An arginine sits on a loop of the target, a Rho termination factor N-terminal domain-containing protein, among largely hydrophobic neighbours. What should a nanobody offer such a surface?

Target sequence: MITVKNVSLRAFAFPGKGDIHERVVAPGDAKEIELTIPVYKFVSTYVNAGELEVISGELVNPDSDADDVTIDELRAEAEELGIKVDARWKKSRLQQEIEAAKAAS

Starting nanobody: QVQLQESGGGLVQPGGSLRLSCAASGFTVNDYNMSWVRQAPGEGREWVSTILAGTDITYYADSVKGRFTIARDNVKNTLYLLMDSLKSDDTAVYYCARQDDPFGGRMYWGQGTQVTVSS

This is the structural model for those sequences.
Amino acid sequence: MITVKNVSLRAFAFPGKGDIHERVVAPGDAKEIELTIPVYKFVSTYVNAGELEVISGELVNPDSDADDVTIDELRAEAEELGIKVDARWKKSRLQQEIEAAKAAS
Amino acid sequence: QVQLQESGGGLVQPGGSLRLSCAASGFTVNDYNMSWVRQAPGEGREWVSTILAGTDITYYADSVKGRFTIARDNVKNTLYLLMDSLKSDDTAVYYCARQDDPFGGRMYWGQGTQVTVSS
Repeated sequence: MITVKNVSLRAFAFPGKGDIHERVVAPGDAKEIELTIPVYKFVSTYVNAGELEVISGELVNPDSDADDVTIDELRAEAEELGIKVDARWKKSRLQQEIEAAKAAS
Repeated sequence: QVQLQESGGGLVQPGGSLRLSCAASGFTVNDYNMSWVRQAPGEGREWVSTILAGTDITYYADSVKGRFTIARDNVKNTLYLLMDSLKSDDTAVYYCARQDDPFGGRMYWGQGTQVTVSS
């Protein structure tokens, strides 16, 4: 859970399930939200733009350290996407290349 | 080309009512979050109200709740702000704004319409 404050002049609707008005933070308001992968990406975008501010909790990628994905699984996924994998690449580089290949398709 | 044209401002007595209009061209009002923002002389811009794209869900600043109503007319492609029980503190230039949500982008602003509440 994190608490996000809207420091902009626009309303934001966080990704998620349920009624849209339960997911909206109006200008000047703050909302406690569950940090899912879509929420992490959304909040990161607007924090970087200076429009949202995390006032409680940590903005950490929920997919990063808690996942059971191994380096071998990432290499296999990269090979299925046609990526020429370098044996010296670590998880972070493999993930970056996989995401770029998926965005290009 | 995106254009927003506000109208309906004027001089009104305290307790009076006005309806502001924002005629939109170059886009469909219902496809975007639309807002009213105001700016009093010598002050920064203050958010007033928002209506969410494709819905009738509305939000208001605490200073105007119960007195102002935001509305959309999809046939005329026009945004309205219905203002009742006006106070001297409501004196400002009122702007219509289109919000490019959720992907950032620009807010598109009209030129504004003056509302003056004075006895």

Every structure and every shift in binding here is computed, and none has been checked by experiment. Numbering runs sequentially along each chain, with no antibody scheme. Mutations are always in the binder and are made on the baseline, the best design so far.

## Mutant 1: N33W

N33 lies in CDR1, and its contacts are unknown because the starting nanobody cannot be placed reliably on the target. Does N33W make the association less stable?

Prediction: No, it becomes far more stable. W33 rests against target A11, F12, A13, I20 and V24, so its broad indole ring probably anchors the binder on this hydrophobic patch. This mutant becomes the baseline.

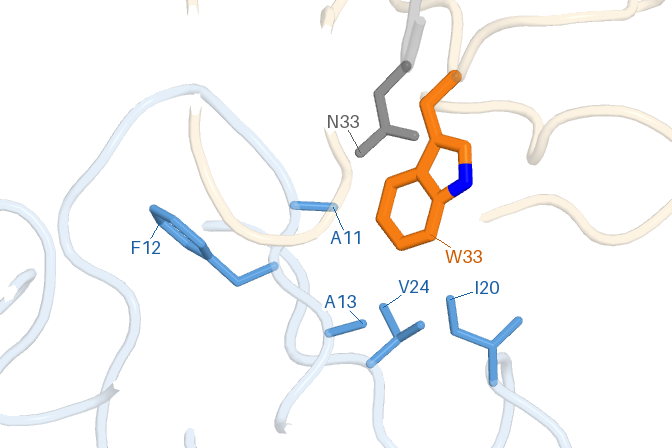
N33W beside target A11, F12, A13, I20 and V24, with the old side chain gray, the new one orange and the target's residues blue. Here and below, any dashes link polar atoms that lie close in one sampled model; the description keeps to bonds found in a majority of the models.

## Mutant 2: Y59Q and P102W

Y59 in CDR2 hydrogen-bonds to the backbone of target H21 and touches V24 and A26. P102 in CDR3 pairs backbones with target A13 and touches I20. How do Y59Q and P102W change binding?

Prediction: They erode it, and the baseline stays. Q59 keeps only target V24, while W102 touches A13 and I20 without the backbone bond. Binder L52 loses target H21, and binder F103 loses A13. The missing hydrogen bonds may matter, but either mutation could be responsible.

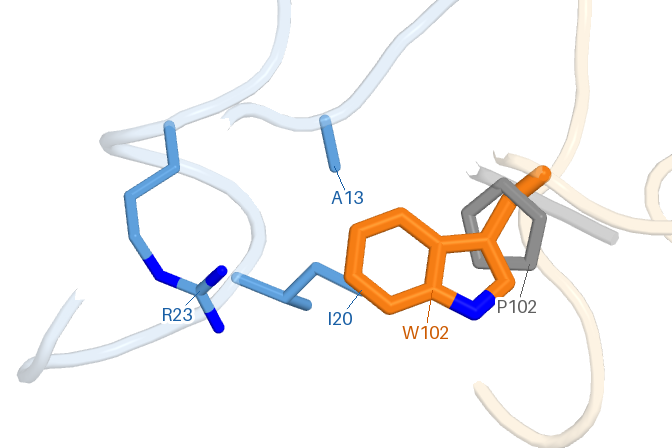
P102W with target A13, I20 and R23.

## Mutant 3: G104D and M107Q

In CDR3, the G104 backbone hydrogen-bonds to target R10, the loop's arginine, and M107 lies against it. In which direction do G104D and M107Q push binding?

Prediction: Downward, so neither is kept. D104 touches and hydrogen-bonds to target Y46, Q107 only grazes L9 and R10, and binder P102 loses target I20. The new bond apparently cannot repay a looser hold on the arginine.

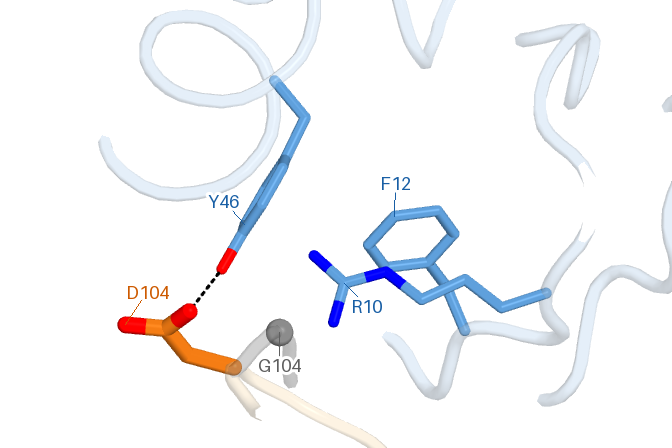
G104D with target R10, F12 and Y46.

## Mutant 4: L52W and Y59I

L52 in CDR2 leans on target H21, whose backbone bonds to binder Y59. Do L52W and Y59I make the association less stable?

Prediction: Yes, it becomes less stable. W52 covers target I20, H21 and V24, and binder W109 reaches target L9, but I59 makes only faint contact. Binder W33 loses target F12, A13 and I20, suggesting that the tryptophans compete for one patch.

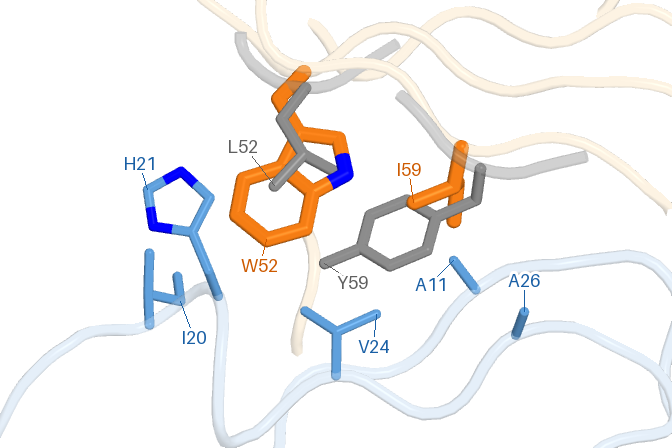
L52W and Y59I with target A11, I20, H21, V24 and A26.

## Mutant 5: W33I and M107D

W33 covers the hydrophobic patch, and M107 touches target R10. What do W33I and M107D do to binding?

Prediction: They erode it severely, leaving no dependable model of the complex. Aspartate could in principle pair with arginine, but isoleucine probably covers too little of the patch. The two effects cannot be separated.

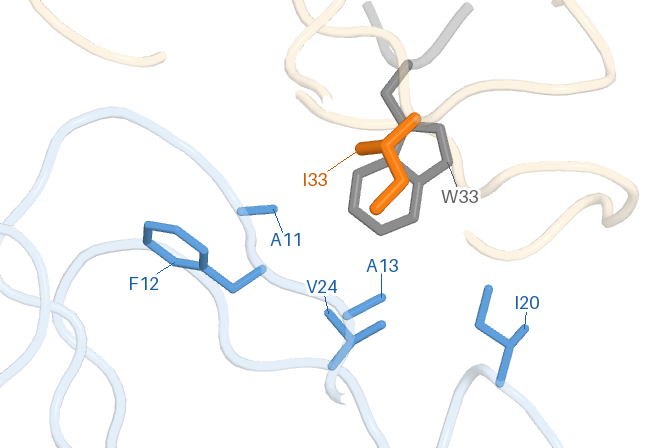
W33I with target A11, F12, A13, I20 and V24.

## Mutant 6: W33Q

W33 bridges the target's loop at A11 to A13 and its I20 and V24. Which way does W33Q push binding?

Prediction: Steeply downward, and the binder finds no convincing placement. This single mutation points to the tryptophan itself, whose flat, nonpolar face glutamine presumably cannot replace.

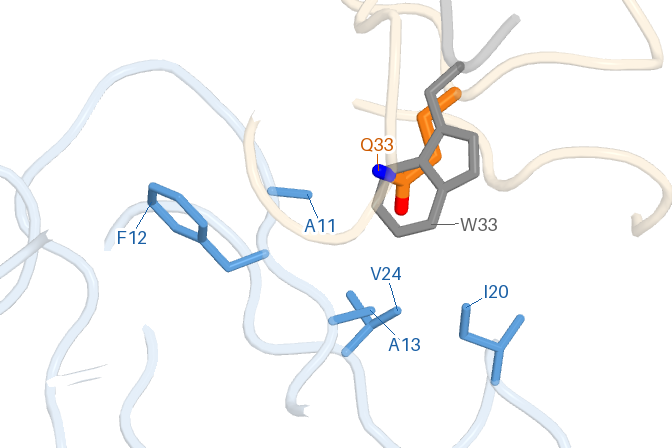
W33Q with target A11, F12, A13, I20 and V24.

## Mutant 7: Y59L and F103Y

Y59 bonds to target H21. F103 in CDR3 touches target A13, F14 and F42, and its backbone hydrogen-bonds to Y46. Do Y59L and F103Y destabilize the association?

Prediction: No, stability is about the same, and the baseline stays. L59 merely brushes target A11, V24 and A26, while Y103 keeps A13, F42 and the Y46 bond. Both mutations may be neutral, or their effects may cancel.

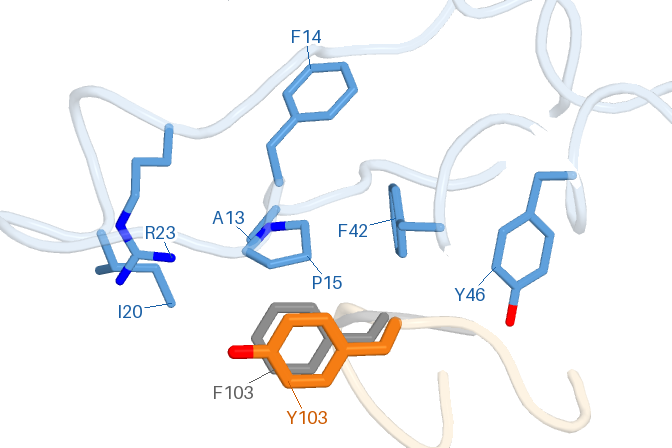
F103Y with target A13, F14, P15, I20, R23, F42 and Y46.

## Mutant 8: W33R

W33 lies on nonpolar target residues, including F12, I20 and V24. How does W33R, with its long side chain and flat tip, change binding?

Prediction: It erodes binding greatly, and no trustworthy complex emerges. Burying a charge on this patch is probably costly.

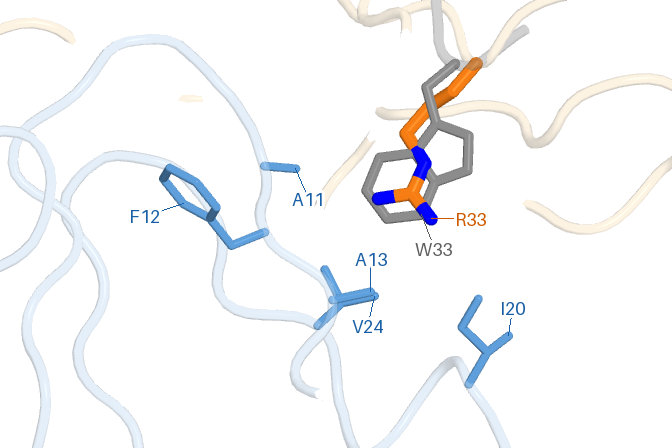
W33R with target A11, F12, A13, I20 and V24.

## Mutant 9: D101S and F103Y

D101 in CDR3 has no lasting target contact, while F103 sits against target A13, F14 and F42. In which direction do D101S and F103Y push binding?

Prediction: Sharply upward, and both join W33 in the baseline. Y103 keeps those contacts and the backbone bond to target Y46, and adds P15. S101 forms no lasting contact either. Removing a charge might help the loop settle, but the contacts hardly explain so large a gain, and neither mutation is tested alone.

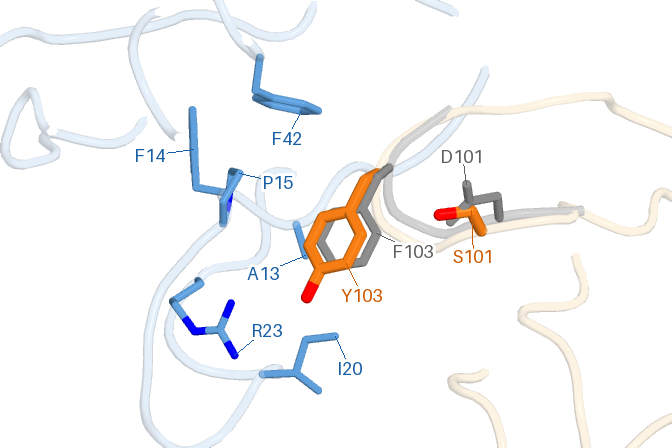
F103Y and D101S with target A13, F14, P15, I20, R23 and F42.

## Mutant 10: Q99T

Q99 in CDR3 touches target R10 and hydrogen-bonds to the A11 backbone. Does Q99T make the association less stable?

Prediction: No, stability hardly moves, and Q99 is retained. T99 still touches target R10, though the A11 bond goes, as does the bond from binder Y103 to target Y46. Neither bond seems essential.

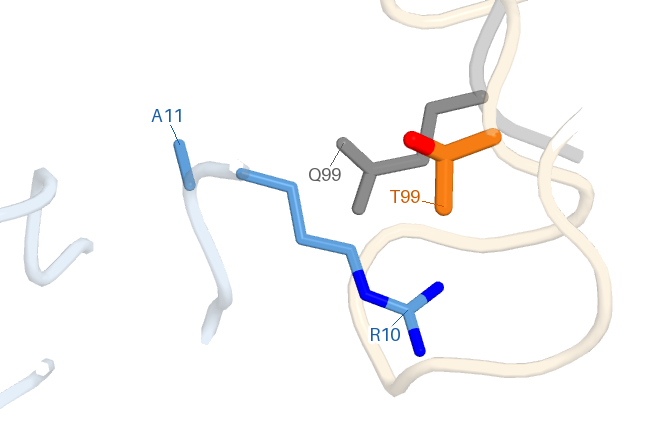
Q99T with target R10 and A11.

## Mutant 11: W33V

In this baseline, W33 still spans the hydrophobic patch. What does W33V do to binding?

Prediction: It erodes binding. V33 makes no persistent contact, probably because it is too short. Binder L52 picks up target V24, and binder Y103 trades target F42 for I20, apparently without making up the loss.

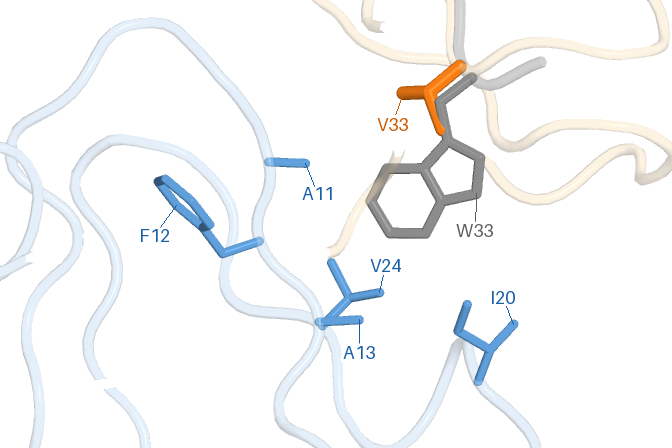
W33V with target A11, F12, A13, I20 and V24.

## Mutant 12: Q99H and Y103P

Q99 engages target R10 and A11, and Y103 lies against target A13, F14, P15 and F42. Which way do Q99H and Y103P push binding?

Prediction: Far downward. H99 touches target R10 and A11, but P103 holds on to nothing. Binder W33 loses target I20 and V24, and framework W47 loses target L9, although binder L52 gains I20. Losing the aromatic ring is a plausible cause, though it is not isolated.

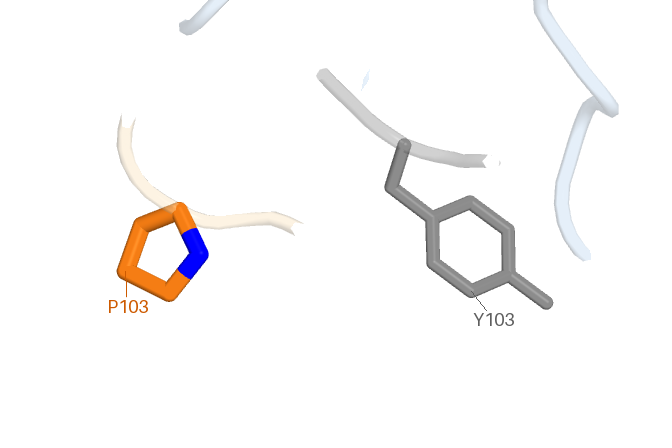
Y103P, with the old binder laid onto the new pose and no target residue close enough to draw.

## Mutant 13: G105E

The backbone of G105 in CDR3 hydrogen-bonds to target R10 and Y46. Does G105E destabilize the association?

Prediction: Yes, greatly. E105 keeps the backbone bond to target R10, loses Y46 and shows no salt bridge. Glycine probably allows a close fit or backbone shape that glutamate cannot match.

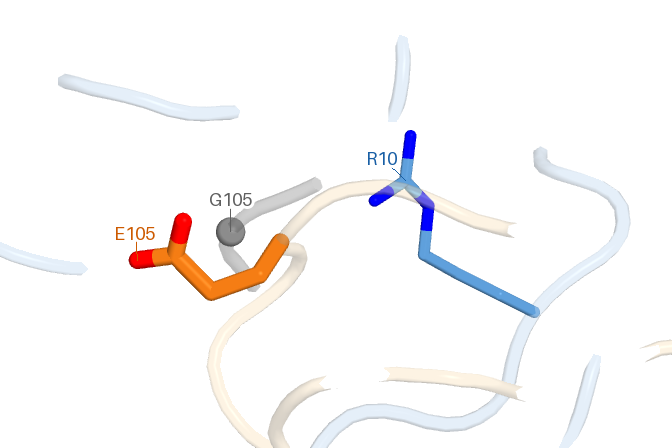
G105E with target R10.

## Mutant 14: L52A and Y103P

L52 touches target H21, and Y103 meets the rings of target F14 and F42. How do L52A and Y103P change binding?

Prediction: They erode it heavily. A52 loses contact, and P103 just skims target Y46. Binder W33 loses target F12, and the hydrogen bonds from binder Y59 and P102 disappear. Both mutants carrying Y103P fare badly, which casts suspicion on the proline without clearing L52A.

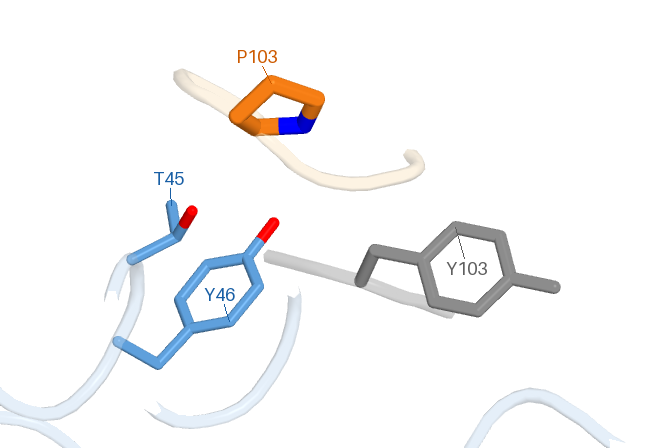
Y103P with target T45 and Y46, the old binder laid onto the new pose.

## Mutant 15: W33M and G104F

W33 covers its patch, while G104 in this baseline only brushes target R10, F12 and Y46. In which direction do W33M and G104F push binding?

Prediction: Strongly downward, with no reliable placement of the binder. Flexible methionine may be a poor substitute for a rigid ring, and phenylalanine may crowd CDR3.

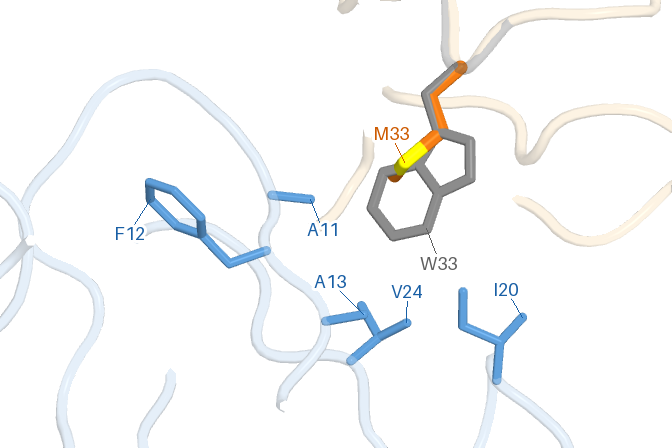
W33M with target A11, F12, A13, I20 and V24, the mutant laid onto the earlier design's pose.

## Mutant 16: P102V and G104F

P102 pairs backbones with target A13 and touches I20, while G104 makes only light contact. Do P102V and G104F make the association less stable?

Prediction: Yes, far less stable. The F104 backbone bonds to target Y46, but V102 loses the A13 bond and only grazes the surface. Binder W33, L52 and Y103 lose target V24, H21 and A13, respectively. Replacing both a proline and a glycine probably reshapes the loop.

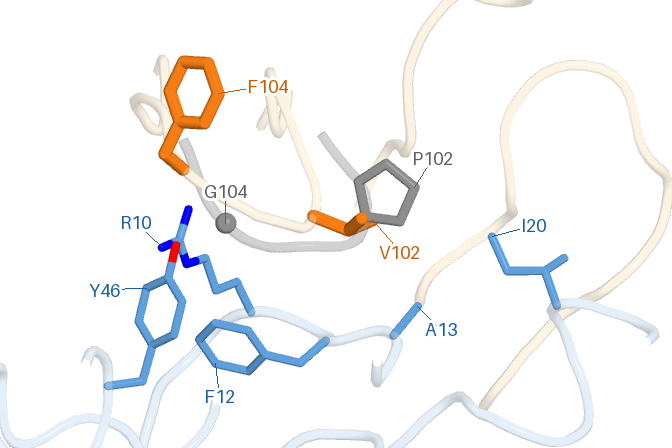
P102V and G104F with target R10, F12, A13, I20 and Y46.

## Mutant 17: L52I and Y59R

L52 and Y59 both engage target H21, and Y59 also rests on target V24 and A26. What do L52I and Y59R do to binding?

Prediction: They erode it sharply. I52 still touches target H21 and R59 still bonds to its backbone, but the contacts from position 59 to V24 and A26 vanish. Since the Y59L mutant tolerates weak packing there, the new charge or the branching of I52 may be the larger problem.

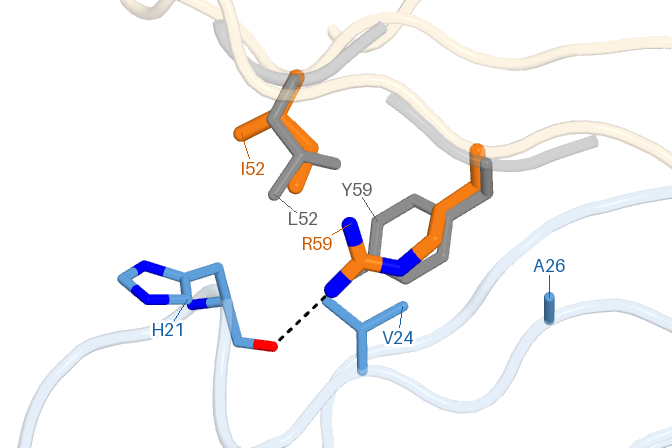
Y59R and L52I with target H21, V24 and A26.

## What does this target want?

The best design is mutant 9, which carries N33W, D101S and F103Y. It is predicted to bind far better than the start, with moderate confidence in the modelled interface.

Final sequence: QVQLQESGGGLVQPGGSLRLSCAASGFTVNDYWMSWVRQAPGEGREWVSTILAGTDITYYADSVKGRFTIARDNVKNTLYLLMDSLKSDDTAVYYCARQDSPYGGRMYWGQGTQVTVSS

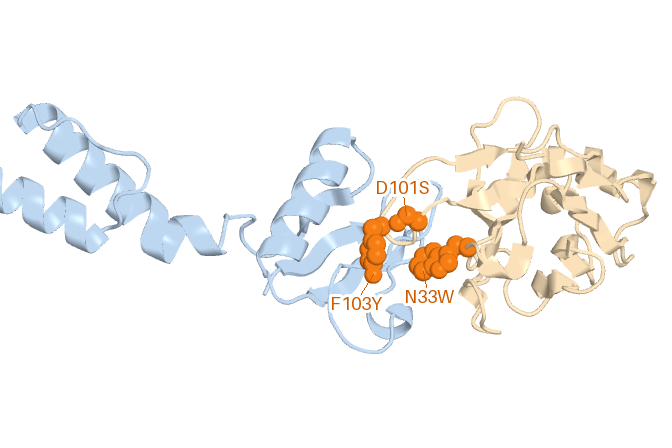
The final complex, with the target pale blue, the binder pale orange and the side chains that differ from the start as orange spheres.

The predictions favor two aromatic anchors on the binder: tryptophan at 33, across target A11, F12, A13, I20 and V24, and a ring at 103, against target A13, F14, P15 and F42. That ring does best as tyrosine, accompanied by serine at 101.

They also favor keeping binder P102, G104 and G105, which probably shape CDR3 for its backbone bonds to target A13, R10 and Y46. The arginine is met by uncharged binder residues, M107 and Q99, with threonine tolerated at 99. Binder L52, I57 and Y59 gather around target H21, while framework R45 and W47 cover target L9, with W47 also reaching A26 and P27.

The predictions argue against smaller or charged residues at 33 and against glutamate at 105. On the weaker evidence of paired mutations, they also discourage proline at 103, extra bulk at 52, 102 or 104, arginine at 59, and aspartate at 104 or 107, however inviting the target's arginine looks.